# Shaping a minibinder against a Bacilli phage protein

The starting design is an 88-residue minibinder that rests its first and third helices against a largely helical surface of a phage protein from Bacilli.

Target sequence: MRVNHASTLSVDYFVSYLNLIMISREVTLKEAIIYMKKEFFKGETDMYGKITETHFNLAIQKLKQK

Starting design: PLLSEKEAIKELRKIAEKLAKLVVKVAPFFHSGENKNPEKKQKVINELQSIYNEFKKVLSQVKYTDKVIYLISIIRTALSILMKKLNQ

Structure prediction before any mutation:
């Protein structure tokens, strides 16, 4: 079975985007997460599906690690 | 003439903000399957190309300090990921 890339966003996508928000707005990871939940996910982190939500949460964990 | 480090950081942050806004704008586009629509896809590519051209202009004007290099790396990575997604 082939998965359509158009419907699933990667962990790296979210890592890149969280980093982008942090540098552009000079905010912490905590603040960048709040921004993404509000602006990208429109208040519903599963709006793009469970897999995408899992990738977002994994991206957060990756950025918290050394 | 080359930009000061402070000016370079300011310009790079402006580019990062434009790119961040584009990412939010196109998120539904990827989810809905509208990325298969050639007209809508081309419009996103054109916006991304404009941001990339502005980025290249800034790169020709900056001194490559550690802080500037870090900001460049974040922007370059984000551009690469979004371009890759659009070409799939």
């Amino acid at each position: 079975m082939r998965v359509n890339h158009a419907s699933t966003l990667s962990v790296d996508y979210f890592v890149s985007y969280l980093n982008l928000i942090m540098i552009s707005r000079e905010v912490t990871l905590k603040e960048a997460i709040i921004y993404m939940k509000k602006e990208f996910f429109k208040g519903e982190t599963d709006m793009y599906g469970k897999i995408t939500e899992t990738h977002f949460n994994l991206a957060i964990q990756k950025l918290k690690q050394k | 003439p080359l930009l000061s480090e402070k000016e370079a950081i300011k310009e790079l942050r402006k580019i990062a903000e434009k790119l961040a806004k584009l990412v939010v704008k196109v998120a539904p586009f990827f989810h809905s399957g509208e990325n298969k629509n050639p007209e809508k896809k081309q419009k996103v590519i054109n916006e991304l190309q404009s941001i990339y051209n502005e980025f290249k202009k800034v790169l020709s004007q900056v001194k490559y300090t550690d802080k500037v290099i870090y900001l460049i790396s974040i922007i370059r990575t984000a551009l690469s990921i979004l371009m890759k997604k659009l070409n799939q």

Target residues are always labelled as such, and all others are the binder's. Along helix 1, R13 and E17 form salt bridges, A16, L19 and A20 gather around target L20, and V23 and A27 face aromatic side chains. Helix 3 lays L71, I74, A78 and I81 along the target's stretch from I23 to Y13.

All structures and binding changes here come from computation, not experiment. Each design is built on and compared with the current lead, initially the starting design.

## Design 1

Problem: A16 sits against target L20, I23 and S24, while E17 hydrogen-bonds to target S24 and pairs with target R25. What does A16R+E17R do?

Solution: The predicted loss is large, and the binder cannot be placed reliably. Crowding at position 16 or repulsion from target R25 could be responsible.

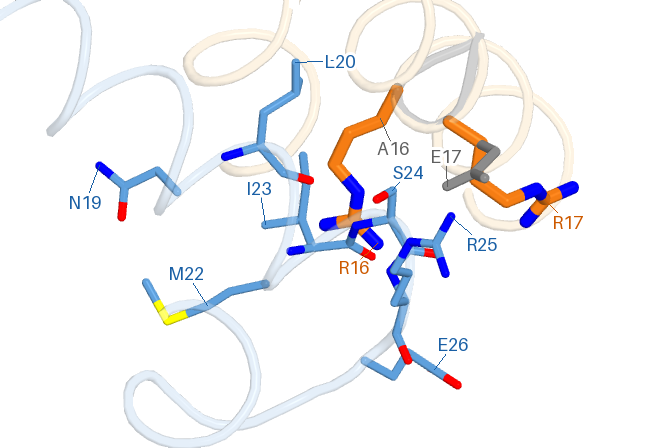
A16R+E17R overlaid on the earlier pose near target L20, S24 and R25, with old side chains gray, new ones orange and target residues blue. Here and below, any dashes link polar atoms that lie close in one sampled model; the text follows the consensus of the predictions, so the two can differ.

## Design 2

Problem: K85 on helix 3 grazes target H5, A6, T8 and L9, and the terminal Q88 rests on target H5. How does K85W+Q88S fare?

Solution: It is predicted to bind worse. W85 only brushes target S7 and S88 finds no lasting partner, so a contact seems to be lost with little in return.

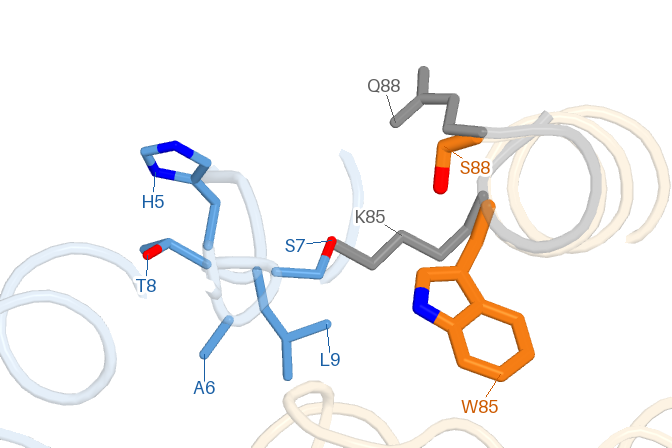
K85W+Q88S beside target residues H5 through L9.

## Design 3

Problem: R13 on helix 1 forms a salt bridge with target E26. What follows from R13E?

Solution: The predicted effect is negative. E13 puts a negative charge beside target E26, probably turning attraction into repulsion. A16 and A20 also lose their packing against target L20.

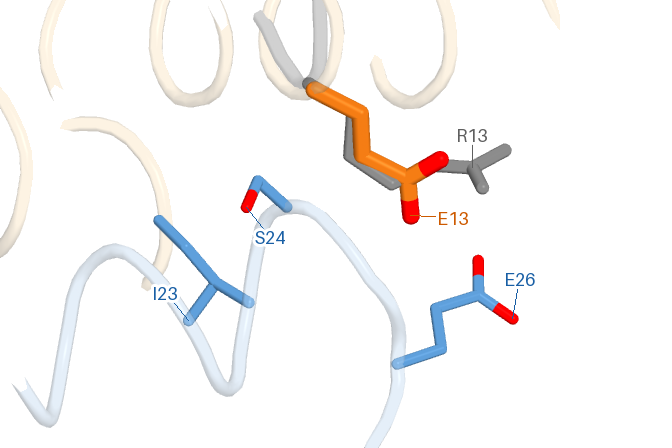
R13E with target I23, S24 and E26.

## Design 4

Problem: On helix 3, I75 lightly meets target L20 and I23, and K85 skims the target's N-terminal stretch. What comes of I75M+K85H?

Solution: Predicted binding is essentially unchanged. M75 stays peripheral, while H85 settles against target L9 and Y13. A16 loses contact with target L20, which may offset the new packing.

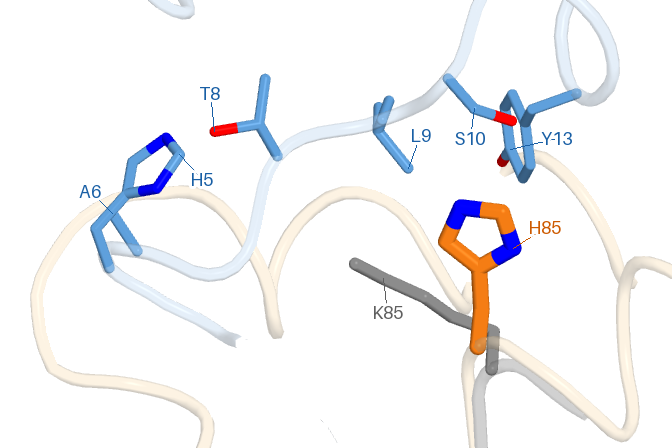
K85H near target L9 and Y13.

## Design 5

Problem: I81 on helix 3 leans on target Y13. Does I81V, which removes one carbon, matter?

Solution: The design comes out level in the prediction and is not kept. V81 touches target Y13 and Y17, and a backbone hydrogen bond from L82 to target Y17 replaces one from A78 to target S16, apparently an even trade.

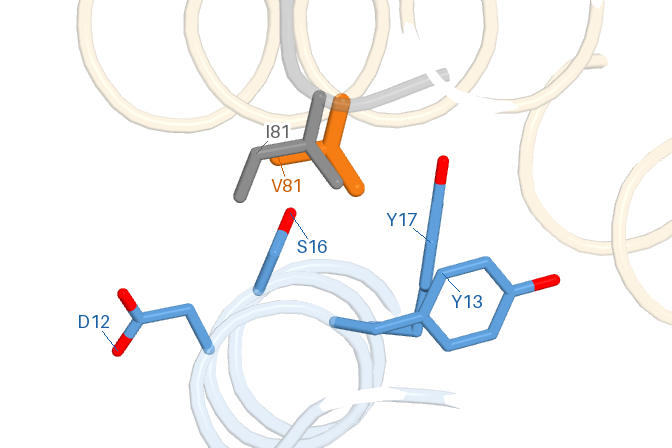
I81V among target D12, Y13, S16 and Y17.

## Design 6

Problem: S80 on helix 3 has no persistent contact with the target. What is the effect of S80G?

Solution: The prediction hardly moves. G80 also stays clear of the target, and although glycine tends to weaken helices, no cost is evident here.

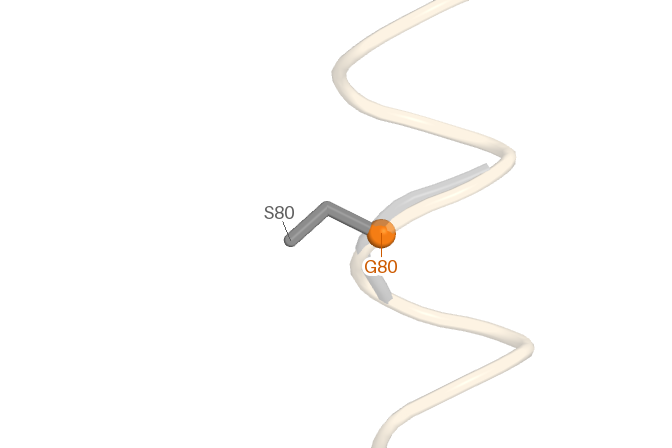
S80G, with no target residue close enough to draw.

## Design 7

Problem: E17 makes polar contacts with target S24 and R25, and I81 meets target Y13. How does E17A+I81V compare?

Solution: It brings a predicted gain and becomes the current lead. A17 just reaches target S24, V81 lies against target D12, and V23 gains a backbone hydrogen bond to target Y13, though some packing against target L20 and F40 disappears. Since I81V alone is neutral, E17A probably matters, alone or with V81. The contacts do not readily explain why giving up a salt bridge helps.

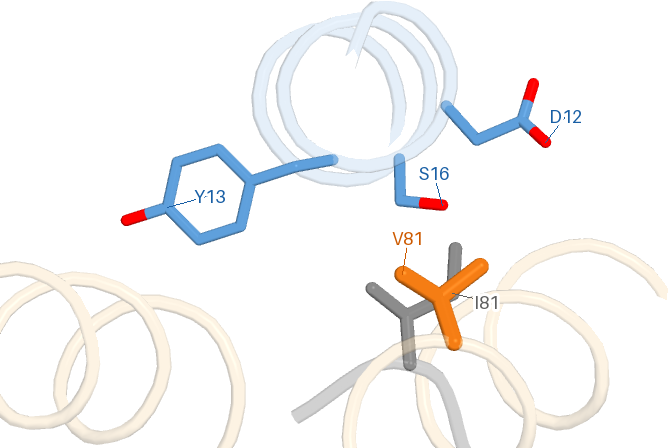
I81V beside target D12, Y13 and S16.

## Design 8

Problem: A27 on helix 1 touches target F40. What happens with A27I?

Solution: The design comes out far behind in the prediction. I27 reaches target Y13, F40 and Y48, while I74 gains target L20 and V81 loses target D12. Despite its extra contacts, the branched side chain may wedge the binder out of its preferred fit.

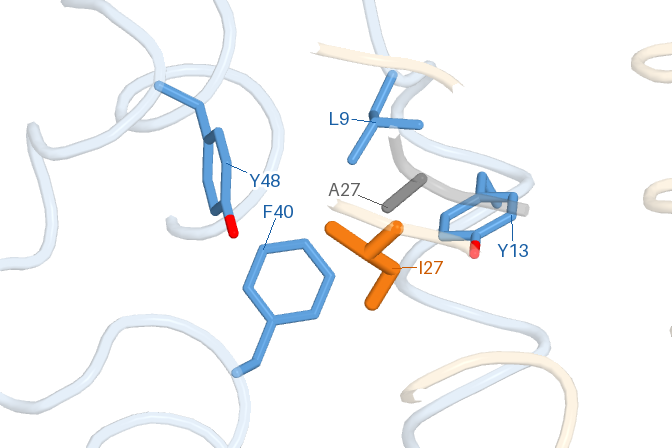
A27I among target L9, Y13, F40 and Y48.

## Design 9

Problem: A16 nestles against target I23 and S24, and A17 grazes the latter. How does A16V+A17L perform?

Solution: It is predicted to bind far worse, with no dependable bound arrangement. As in design 1, bulk at position 16 is a plausible cause, but position 17 changes too.

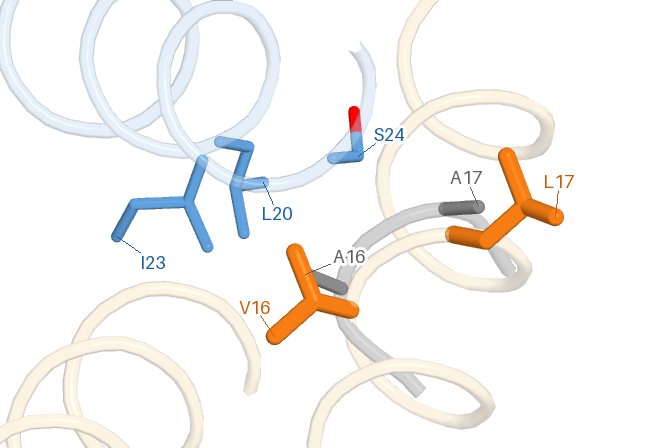
A16V+A17L facing target L20, I23 and S24.

## Design 10

Problem: R13 pairs with target E26, and V81 contacts target D12. What does R13H+V81R bring?

Solution: A large predicted loss results, and the binder's placement is uncertain. The mostly neutral histidine probably forfeits the salt bridge, and arginine may be too big for position 81 despite the nearby acid. Their effects cannot be separated.

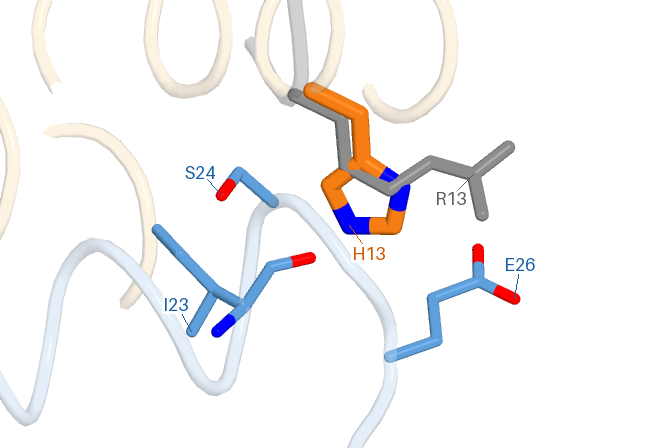
R13H near target I23, S24 and E26.

## Design 11

Problem: F30, late in helix 1, lies against target S7, L9 and Y13, with backbone hydrogen bonding to target S7. What does F30I change?

Solution: It is predicted to destabilize the complex. I30 retains only the packing against target S7, suggesting that the ring's reach is needed to cover target L9 and Y13.

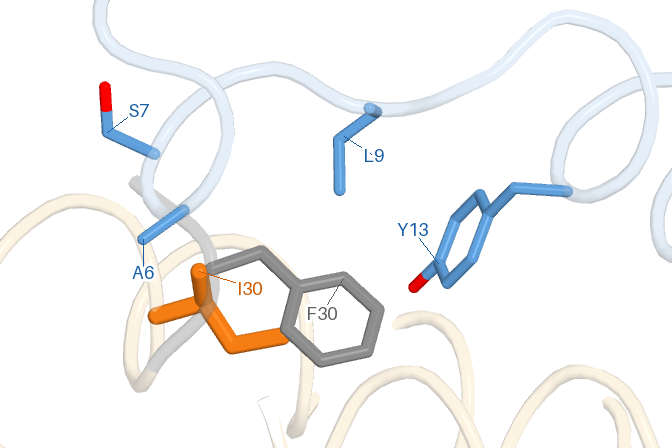
F30I with target S7, L9 and Y13.

## Design 12

Problem: On helix 3, I74 rests on target N19 and I23, and I75 brushes the latter. Where does I74R+I75V land?

Solution: It comes out behind in the prediction. R74 keeps the same partners, while V75 has no stable contact. A charged group may suit the nonpolar target I23 poorly, though shortening position 75 could contribute.

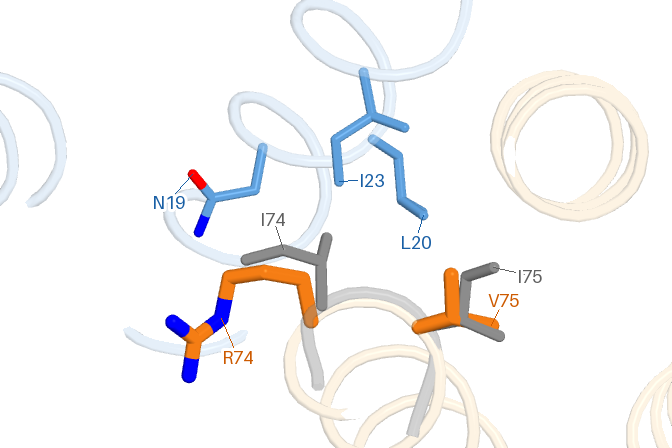
I74R+I75V beside target N19, L20 and I23.

## Design 13

Problem: A16 contacts target I23 and S24, and A27 contacts target F40. What is the result of A16D+A27L?

Solution: The predicted effect is strongly negative, and no trustworthy pose emerges. Burying a charge at position 16 or overfilling position 27 could each explain it.

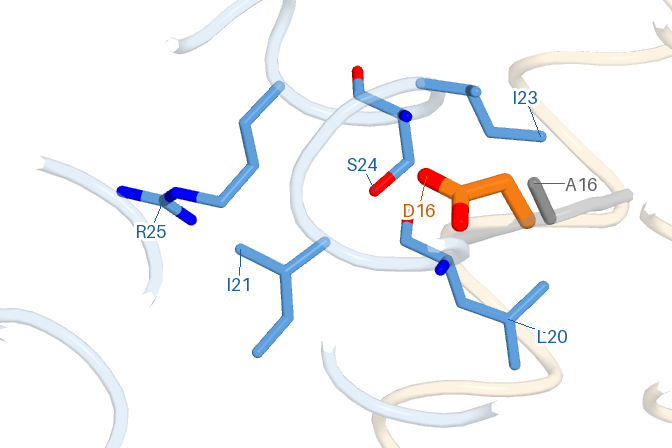
A16D overlaid on the earlier pose near target L20, I23 and S24.

## Design 14

Problem: R13 bridges to target E26, while H31, at the end of helix 1, touches target Y48 and shares a backbone hydrogen bond with target S7. What about R13N+H31N?

Solution: The pair is predicted to destabilize the complex greatly. N13 meets target S24 and hydrogen-bonds to target E26 without pairing charges. N31 contacts only target S7, and A27 loses target F40. Both ends of the helix's contact surface probably loosen.

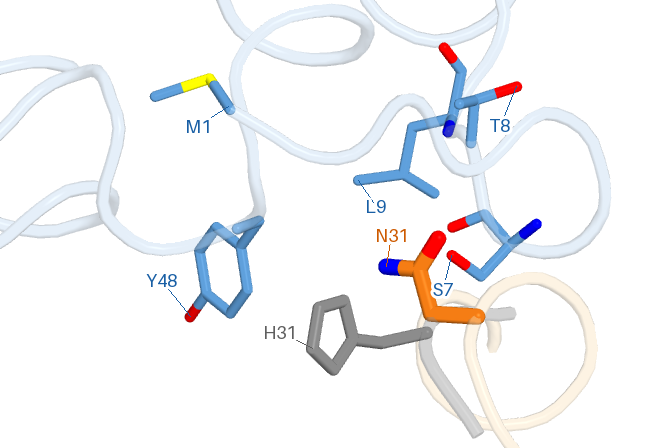
H31N near target S7, L9 and Y48.

## Design 15

Problem: V23, midway along the helix 1 interface, touches target Y13 and Y17. How does V23F turn out?

Solution: It is predicted to bind better and becomes the current lead. F23 keeps those contacts and the backbone hydrogen bond to target Y13, and adds target S16 and L20. The ring likely fills space that valine leaves empty.

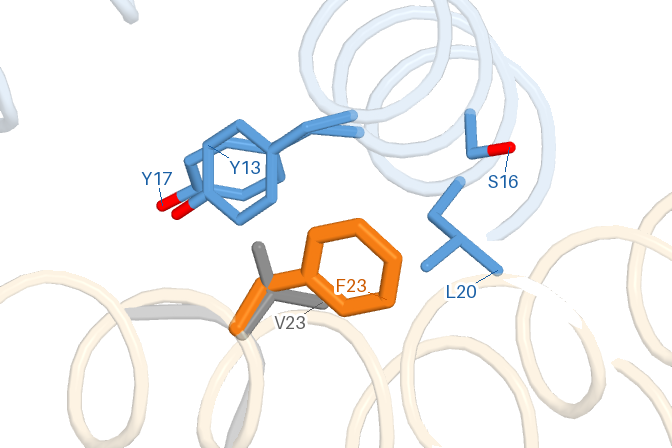
V23F among target Y13, S16, Y17 and L20.

## Design 16

Problem: F23 spans target Y13, S16, Y17 and L20, and A27 now meets target L9 and F40. What does F23L+A27G yield?

Solution: The outcome is a predicted loss. L23 no longer covers target S16 and L20, and G27 only skims its neighbours. F30 loses target L9, although P28 gains target Y48 and K85 hydrogen-bonds to the backbone of target T8. Thinner packing at either mutated position, or glycine's flexibility, may be the cause.

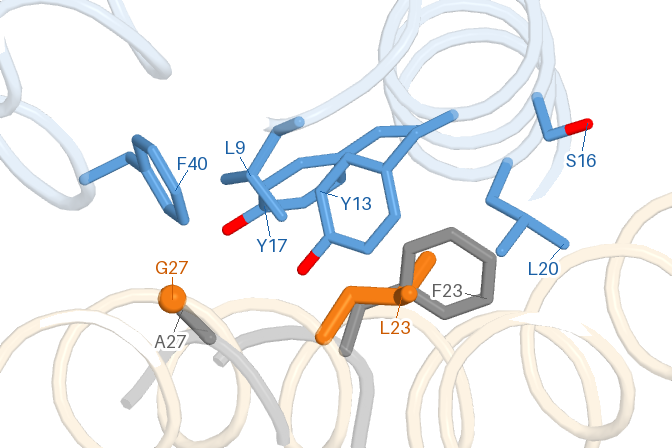
F23L+A27G with target L9, Y13, Y17, L20 and F40.

## What does this target want from a binder?

The best overall is design 15, carrying E17A+V23F+I81V. It is predicted to bind far better than the starting design, and its interface is modelled with confidence.

Final design: PLLSEKEAIKELRKIAAKLAKLFVKVAPFFHSGENKNPEKKQKVINELQSIYNEFKKVLSQVKYTDKVIYLISIIRTALSVLMKKLNQ

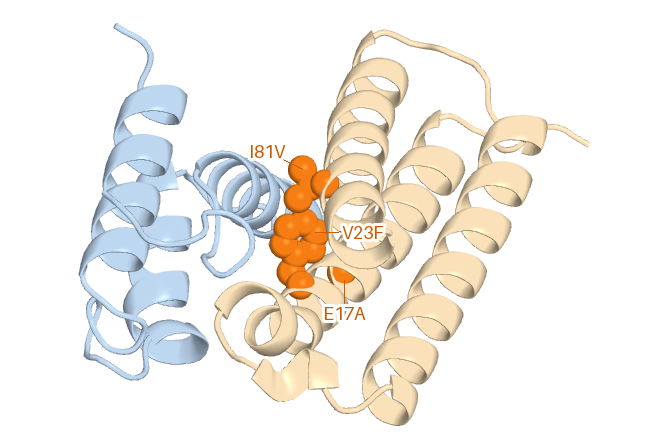
The whole final complex, with the target pale blue, the binder pale orange and the side chains of E17A+V23F+I81V as orange spheres.

The predictions favor a largely nonpolar interface with aromatic rings at two places: F23 against target Y13, S16, Y17 and L20, and F30 against target L9 and Y13. At one edge they favor arginine at position 13, opposite target E26. H31 on target Y48 and I74 on target N19 and I23 also look worth keeping, though that evidence comes from paired mutations.

Elsewhere the predictions favor small side chains: alanine at 27, probably at 16, and at 17 alongside V81. Position 81 accepts valine or isoleucine, and position 80 tolerates glycine. The changes to avoid are an acid facing target E26, isoleucine in place of the ring at 30, and extra bulk at 27 or, most likely, at 16.